# Nanobody variants against a DUF3221 domain

The target is a DUF3221 domain-containing protein from Bacillales.

Target sequence: MIENKKSKGINKRKIALVGFILLSTVIFLYKYNVKTSYFGVIEVKDLKQVNKEYIVTVEGDFGEKKSVFNQDDYLQIVEDEETREGNITEIWNRLSENKSFHVLLNSYDNRNQFKLEKVYID

Starting nanobody, numbered sequentially like the target: EVQLLESGGGEVQPGGSLRLSCAASGFTISDYFMHWYRQAPGKQREWVSTILYRGEIFYAESVKGRFTISRDNAKNTLYLQMSSLRAEDTAVYYCARTNPRSPYDWVWGQGTLVTVKP

Modelled complex:
């Protein structure tokens, strides 16, 4: 009936390892998702569809950035002050080069990602 | 003449409160998107808050829960109530207007300085 000290020590090491991995994962996910939000006016500089990706190049106070959408990505579309979720393809033909829009956008600096969250269509 | 005149800036201790005002003339603020921006010394201008003409409100993440944008349409005045102020809130605060039908047409105030003592 004597417990094996080796087995008890191994269990504590495995518990500590799992705890470390979980903490490291939480820290990584937190840093990965740090964002800065911006509301303002952007000018559309380029529109490209490559395979299933829709690439919107915009210019604002932050300089020039690209936002990439696929068909499963949603954004908020505001039309006549009514907000709905929609796919970028629903407004693709309205996003003309050299046209400006009010937007809400996020910059994820830790992963160099730039995302249009809301676009106001007049 | 279209004008925006900010007031209410000053010195305050950390944790304190200030209310900024932006008096508009030459246009009706409820017909436009109205904004607060700020610029700390040596930094880029930073968006703070926006109110749309139907009253929808947005805040920068750094000020959510501490700042409140509002307007008084009868006085044609935009407000920013700032609470729980921190040293990093020290900046010149600017009022701005944009036209949703002509988004290039910015009008800016001259700014009002807010200093939060360390």
């Amino acid at each position: 009936m004597i417990e094996n000290k080796k087995s008890k020590g191994i269990n504590k090491r495995k518990i500590a390892l799992v705890g470390f991995i979980l903490l490291s994962t939480v820290i990584f996910l937190y840093k990965y998702n740090v964002k800065t939000s911006y509301f303002g006016v952007i000018e559309v500089k380029d529109l490209k569809q490559v395979n299933k990706e829709y690439i919107v190049t915009v210019e604002g106070d932050f300089g020039e950035k690209k936002s990439v959408f696929n068909q499963d990505d949603y954004l908020q579309i505001v039309e006549d002050e009514e907000t709905r979720e929609g796919n970028i393809t629903e407004i693709w033909n309205r996003l003309s080069e050299n046209k400006s829009f009010h937007v809400l956008l996020n910059s994820y600096d830790n992963r160099n990602q730039f995302k249009l969250e809301k676009v106001y269509i007049d | 003449e279209v004008q925006l005149l900010e007031s209410g800036g000053g010195e305050v201790q950390p944790g304190g409160s200030l209310r900024l005002s932006c008096a508009a003339s030459g246009f009706t603020i409820s017909d436009y998107f109205m904004h607060w921006y700020r610029q700390a010394p040596g930094k880029q201008r930073e968006w703070v808050s926006t109110i749309l003409y139907r009253g929808e409100i947005f805040y920068a993440e750094s000020v959510k829960g501490r700042f409140t944008i509002s307007r008084d349409n009868a006085k044609n005045t935009l407000y920013l109530q700032m609470s729980s102020l921190r040293a990093e809130d020290t900046a010149v605060y600017y009022c701005a207007r944009t036209n949703p039908r002509s988004p290039y047409d910015w009008v800016w105030g001259q700014g009002t300085l807010v200093t939060v003592k360390p």

Every structure and binding outcome here comes from prediction, and none has been measured.

## The CDR2 loop

Is it true that R54L would leave binding to the target unaffected? Yes, predicted binding is essentially unaffected. The binder's Arg54 lies against target Glu81 and forms a salt bridge with it. Leucine stays in contact but has no charge to pair, which suggests that the bridge contributes little. The starting design remains the parent sequence, the best so far and the basis for the next variant.

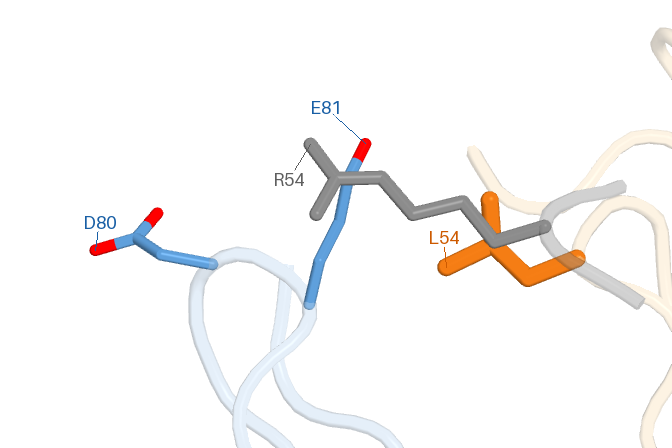
R54L beside target Asp80 and Glu81, with the old side chain in gray, the new one in orange and target residues in blue. These views use one predicted model apiece and draw its polar contacts as dashes; the discussion ignores those that don't recur across predictions.

Is F58L favourable or unfavourable for binding? Neither; it looks neutral in the prediction. The binder's Phe58 rests on target Phe39 and Leu104, while leucine reaches only Phe39. A fairly large hydrophobic side chain seems to be enough here, even without a ring. The parent sequence keeps Phe58.

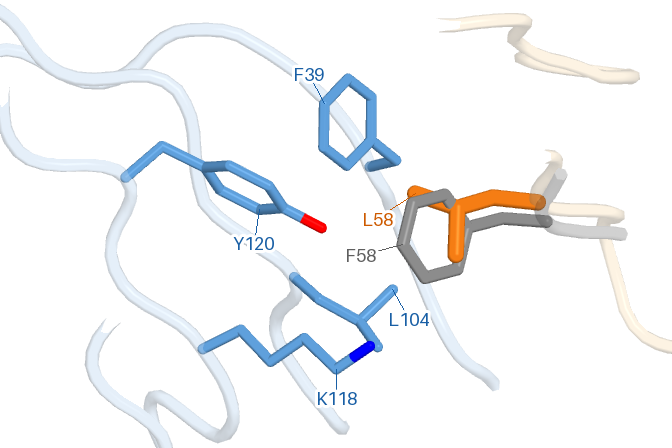
F58L with target Phe39, Leu104, Lys118 and Tyr120.

## The CDR3 loop

Is binding better after P103Q, or not? It is not; it is predicted to be worse. The binder's Pro103 sits against target Val41 and Ser100, and with glutamine there is no reliable bound arrangement. Proline restricts the backbone, so it may hold CDR3 in a shape that fits these strand residues. Pro103 stays.

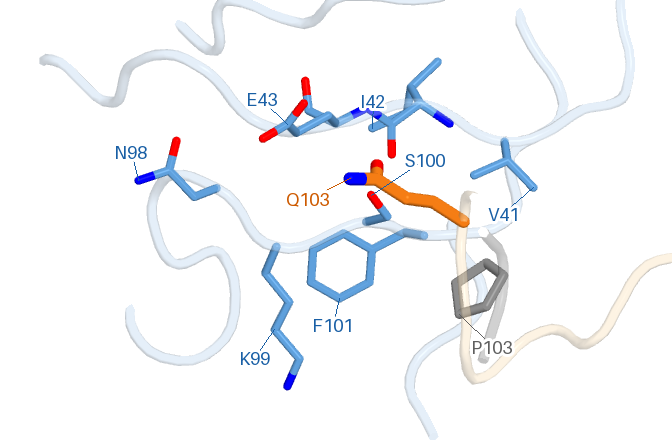
P103Q laid onto the parent sequence's pose, near target Val41, Ser100 and Phe101.

Does the nanobody bind the target better with Y104Q? Yes, it is predicted to bind better. The binder's Tyr104 hydrogen-bonds to the backbone of target Asn98 and leans on Ser100, whereas glutamine only grazes target Val41 and Ser100. That thinner contact does not explain the gain. However, the binder's Pro103 now also reaches target Phe101 and His102, so removing the bulky ring may let the loop settle closer. This variant becomes the parent sequence.

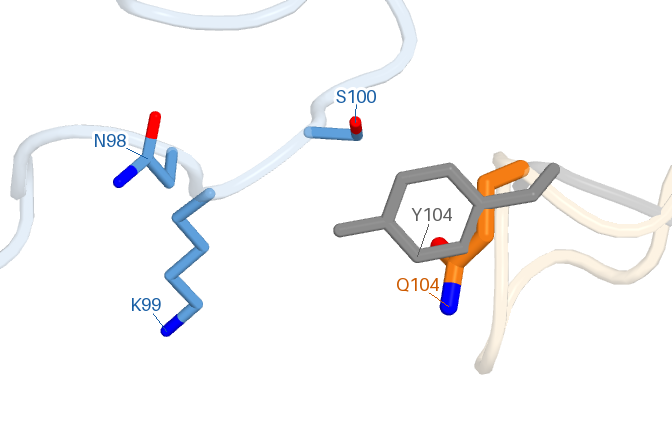
Y104Q beside target Asn98, Lys99 and Ser100.

## The target strand bearing Phe39 and Val41

Would T50R leave binding unaffected? No, predicted binding drops sharply. Thr50, in the binder's CDR2, touches target Phe39, a ring that several binder side chains surround. The arginine variant cannot be placed on the target with confidence, probably because a long, charged side chain suits this crowded, largely nonpolar spot poorly. Thr50 is retained.

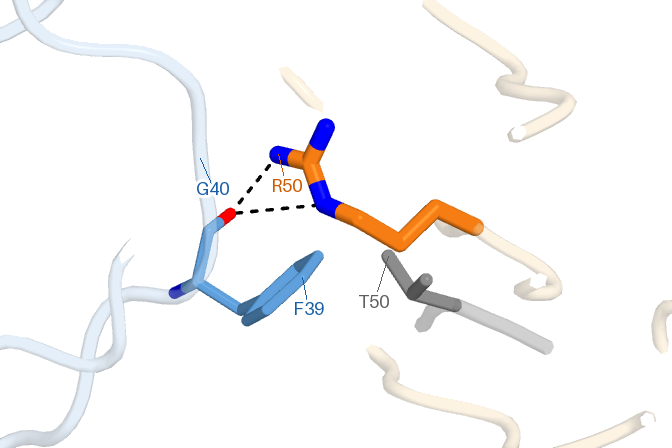
T50R next to target Phe39 and Gly40.

Is P103L favourable or unfavourable for binding? It is predicted to be strongly unfavourable. Leucine meets the same target residues as proline, namely Val41, Ser100, Phe101 and His102, and the binder's framework Arg45 even gains a salt bridge to target Asp61. The contacts therefore do not account for the loss. Since glutamine also does worse, proline's effect on loop shape is a plausible reason, and proline stays.

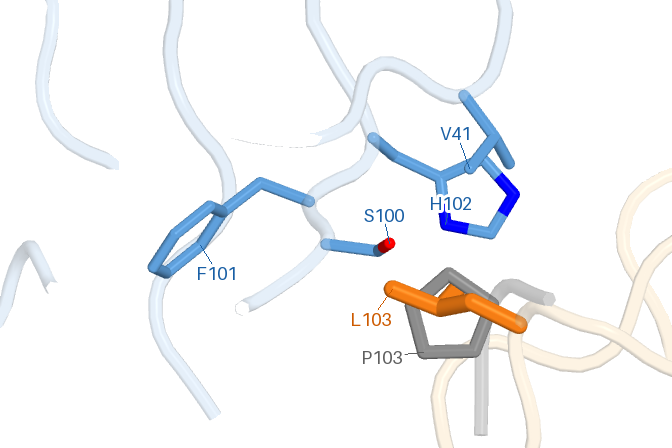
P103L with target Val41, Ser100, Phe101 and His102.

Is binding better after W106S, or not? Not better; the prediction is about unchanged. Trp106, in the binder's CDR3, lies on target Val41, and serine makes no lasting contact with the target. Despite its size, the tryptophan appears dispensable, perhaps because the binder's Pro103 also covers that valine. The replacement is not carried forward.

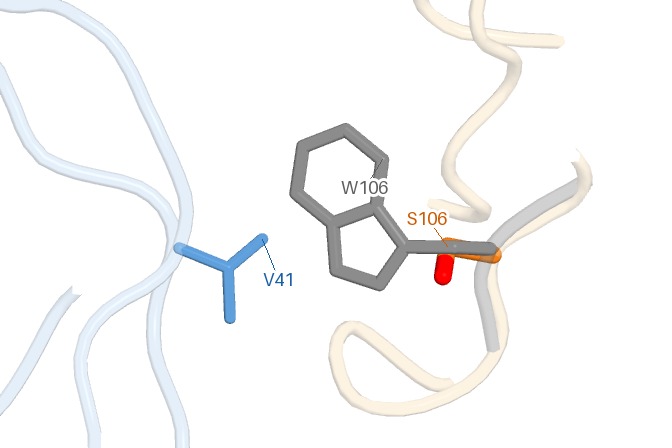
W106S beside target Val41.

Does the nanobody bind better with F58A? No, it is predicted to bind far worse. Alanine is too short to keep the CDR2 contacts with target Phe39 and Leu104. The loss also spreads through the binder: Leu52 leaves target Phe39, Tyr53 loses its hydrogen bond to target Glu81, and Pro103 leaves target Phe101. Bulk at position 58, which leucine still supplies, may help seat the wider interface. Phe58 is kept.

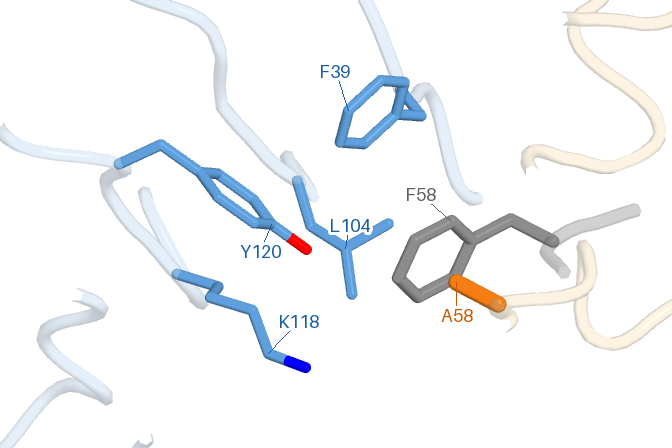
F58A with target Phe39, Leu104, Lys118 and Tyr120.

## Around target His102

Is it true that T98N would leave binding unaffected? No, modelled binding falls steeply. Thr98, in the binder's CDR3, hydrogen-bonds to target His102, and the asparagine variant finds no dependable pose. Asparagine can form hydrogen bonds too, but its amide differs from a hydroxyl in reach and geometry, so polarity alone seems insufficient. The parent sequence is unchanged.

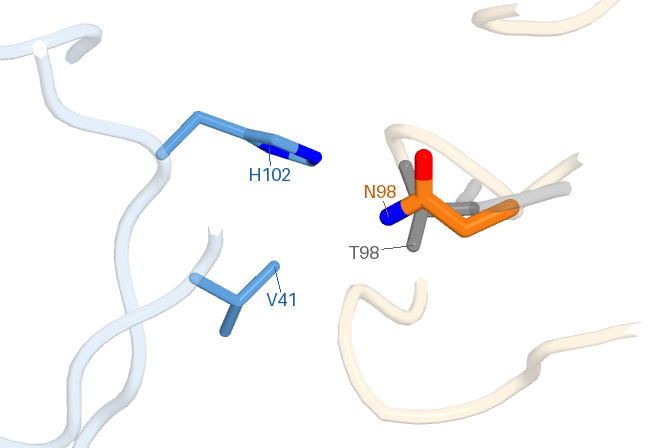
T98N near target Val41 and His102.

Is T98I favourable or unfavourable? It is strongly unfavourable for predicted binding. Isoleucine branches at the same carbon as threonine, but it is larger and has no hydroxyl to offer target His102. Again, no convincing complex emerges. Together, the two replacements suggest that this position needs both small size and a well-placed hydrogen-bonding group, and the binder keeps Thr98.

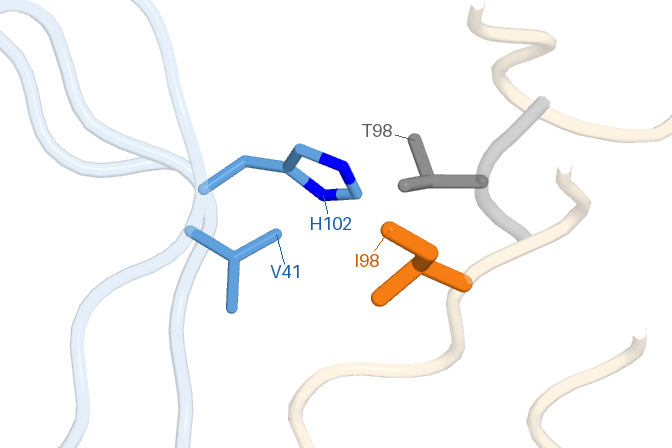
T98I near target Val41 and His102.

Is binding better after F33Q, or not? It is not; it is computed to be much worse. Phe33, in the binder's CDR1, lies against the rings of target Phe39 and His102. With glutamine, the nanobody's placement becomes uncertain. A flexible polar side chain probably cannot stand in for a broad aromatic face, and the replacement is set aside.

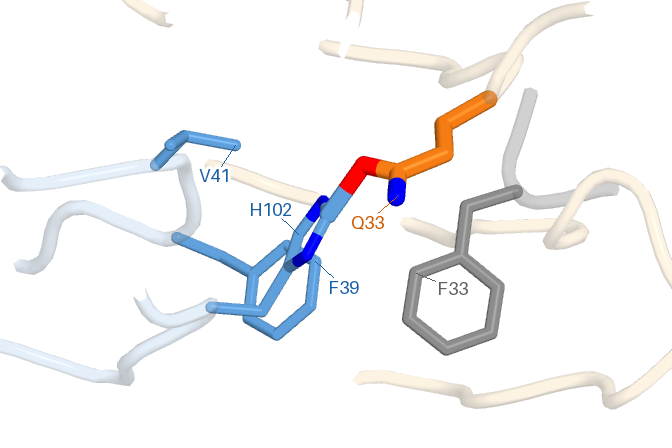
F33Q with target Phe39, Val41 and His102.

Does the nanobody bind better with F33Y? Yes, predicted binding improves. Tyrosine preserves the ring and its contacts with target Phe39 and His102. Its hydroxyl may suit the polar residues nearby, but no new hydrogen bond appears, so the contacts leave the gain unexplained. The parent sequence now carries F33Y/Y104Q.

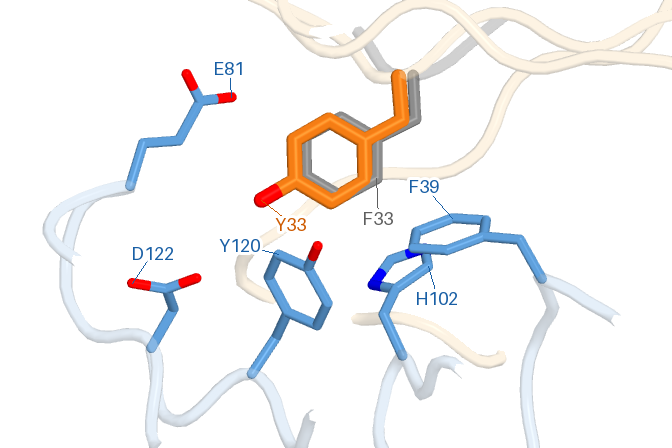
F33Y among target Phe39, Glu81, His102, Tyr120 and Asp122.

## The CDR3 and CDR2 sides of the interface

Would Q104K leave binding unaffected? Yes, it is essentially unaffected in the prediction. The binder's Gln104 only brushes target Ser100. Lysine rests against that serine and hydrogen-bonds to the backbone of target Asn98, much as the original tyrosine does. Neither residue outperforms glutamine, which suggests that this bond brings little net benefit. Gln104 stays.

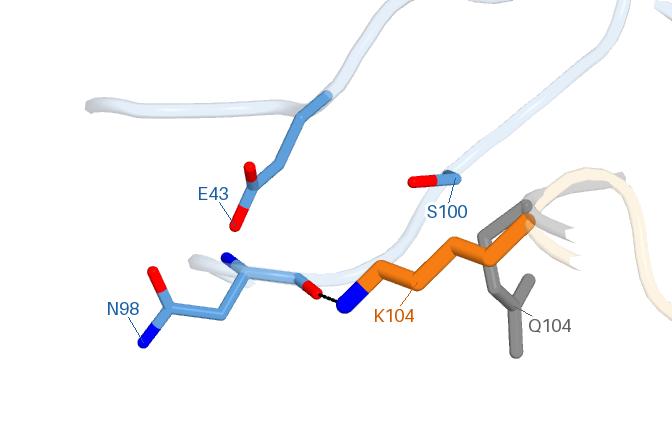
Q104K beside target Glu43, Asn98 and Ser100.

Is T50I favourable or unfavourable for binding? Unfavourable, according to the prediction. Isoleucine touches target Phe39 just as threonine does, but the binder's His35 loses its own contact with that ring. As with arginine, a larger side chain may crowd the site, though the penalty is milder here. The parent sequence keeps Thr50.

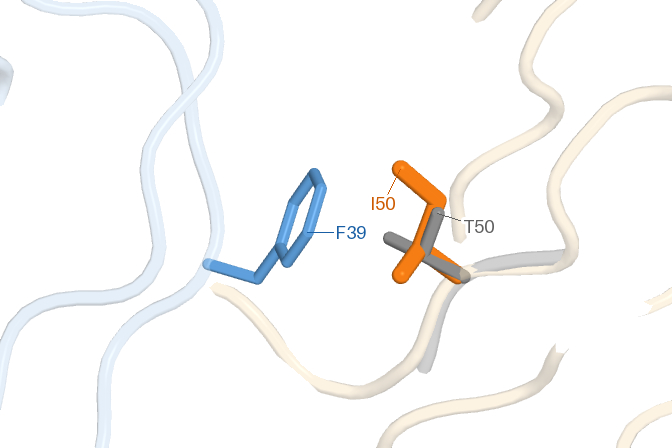
T50I against target Phe39.

Is binding better after R54T, or not? Not better; it is expected to stay about the same. In the current parent sequence, Arg54 lies against target Glu81 and hydrogen-bonds to it through the binder's backbone. Threonine has no persistent target contact. Like the leucine variant, this suggests that position 54 bears little of the load. Arg54 remains.

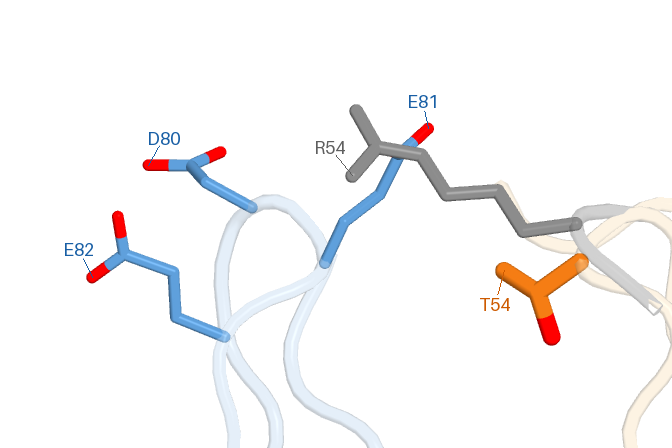
R54T beside target Asp80, Glu81 and Glu82.

Does the nanobody bind better with F58I? No, predicted binding is worse. Isoleucine keeps the contact with target Phe39 and loses the one with Leu104, while the binder's Arg54 gains a hydrogen bond to the backbone of target Asp80. Leucine gives up the same contact at no evident cost, so that loss alone is no explanation. Branching close to the backbone may fit less well, although the two variants also have different parent sequences. Phe58 stays.

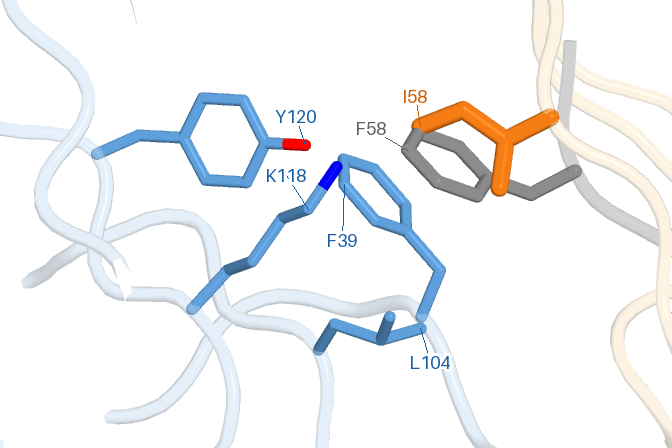
F58I with target Phe39, Leu104, Lys118 and Tyr120.

## The whole interface

The best design overall carries F33Y/Y104Q. It is predicted to bind far better than the starting nanobody, with moderate confidence in the modelled interface.

Final sequence: EVQLLESGGGEVQPGGSLRLSCAASGFTISDYYMHWYRQAPGKQREWVSTILYRGEIFYAESVKGRFTISRDNAKNTLYLQMSSLRAEDTAVYYCARTNPRSPQDWVWGQGTLVTVKP

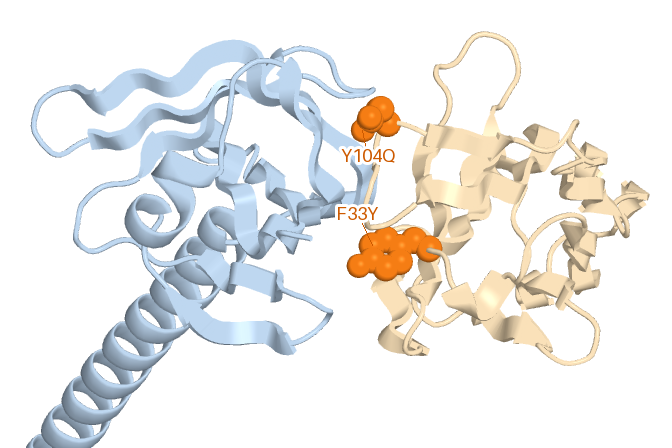
The final complex, with the target in pale blue, the binder in pale orange and the side chains changed by F33Y/Y104Q as orange spheres.

What does this target want from a binder? The predictions favour a close fit around target Phe39 and His102. On the binder, that means an aromatic ring at position 33, preferably tyrosine, a compact threonine at 50, and phenylalanine or leucine at 58. They also favour Thr98 as a hydrogen-bond partner for target His102, and Pro103 against target Val41 and Ser100 to His102. At binder position 104, glutamine is preferred to tyrosine, and lysine does about as well as glutamine. Positions 54 and 106 tolerate the replacements tried.

The predictions argue against removing the binder's ring at 33, enlarging 50, placing alanine or isoleucine at 58, and replacing Thr98 or Pro103.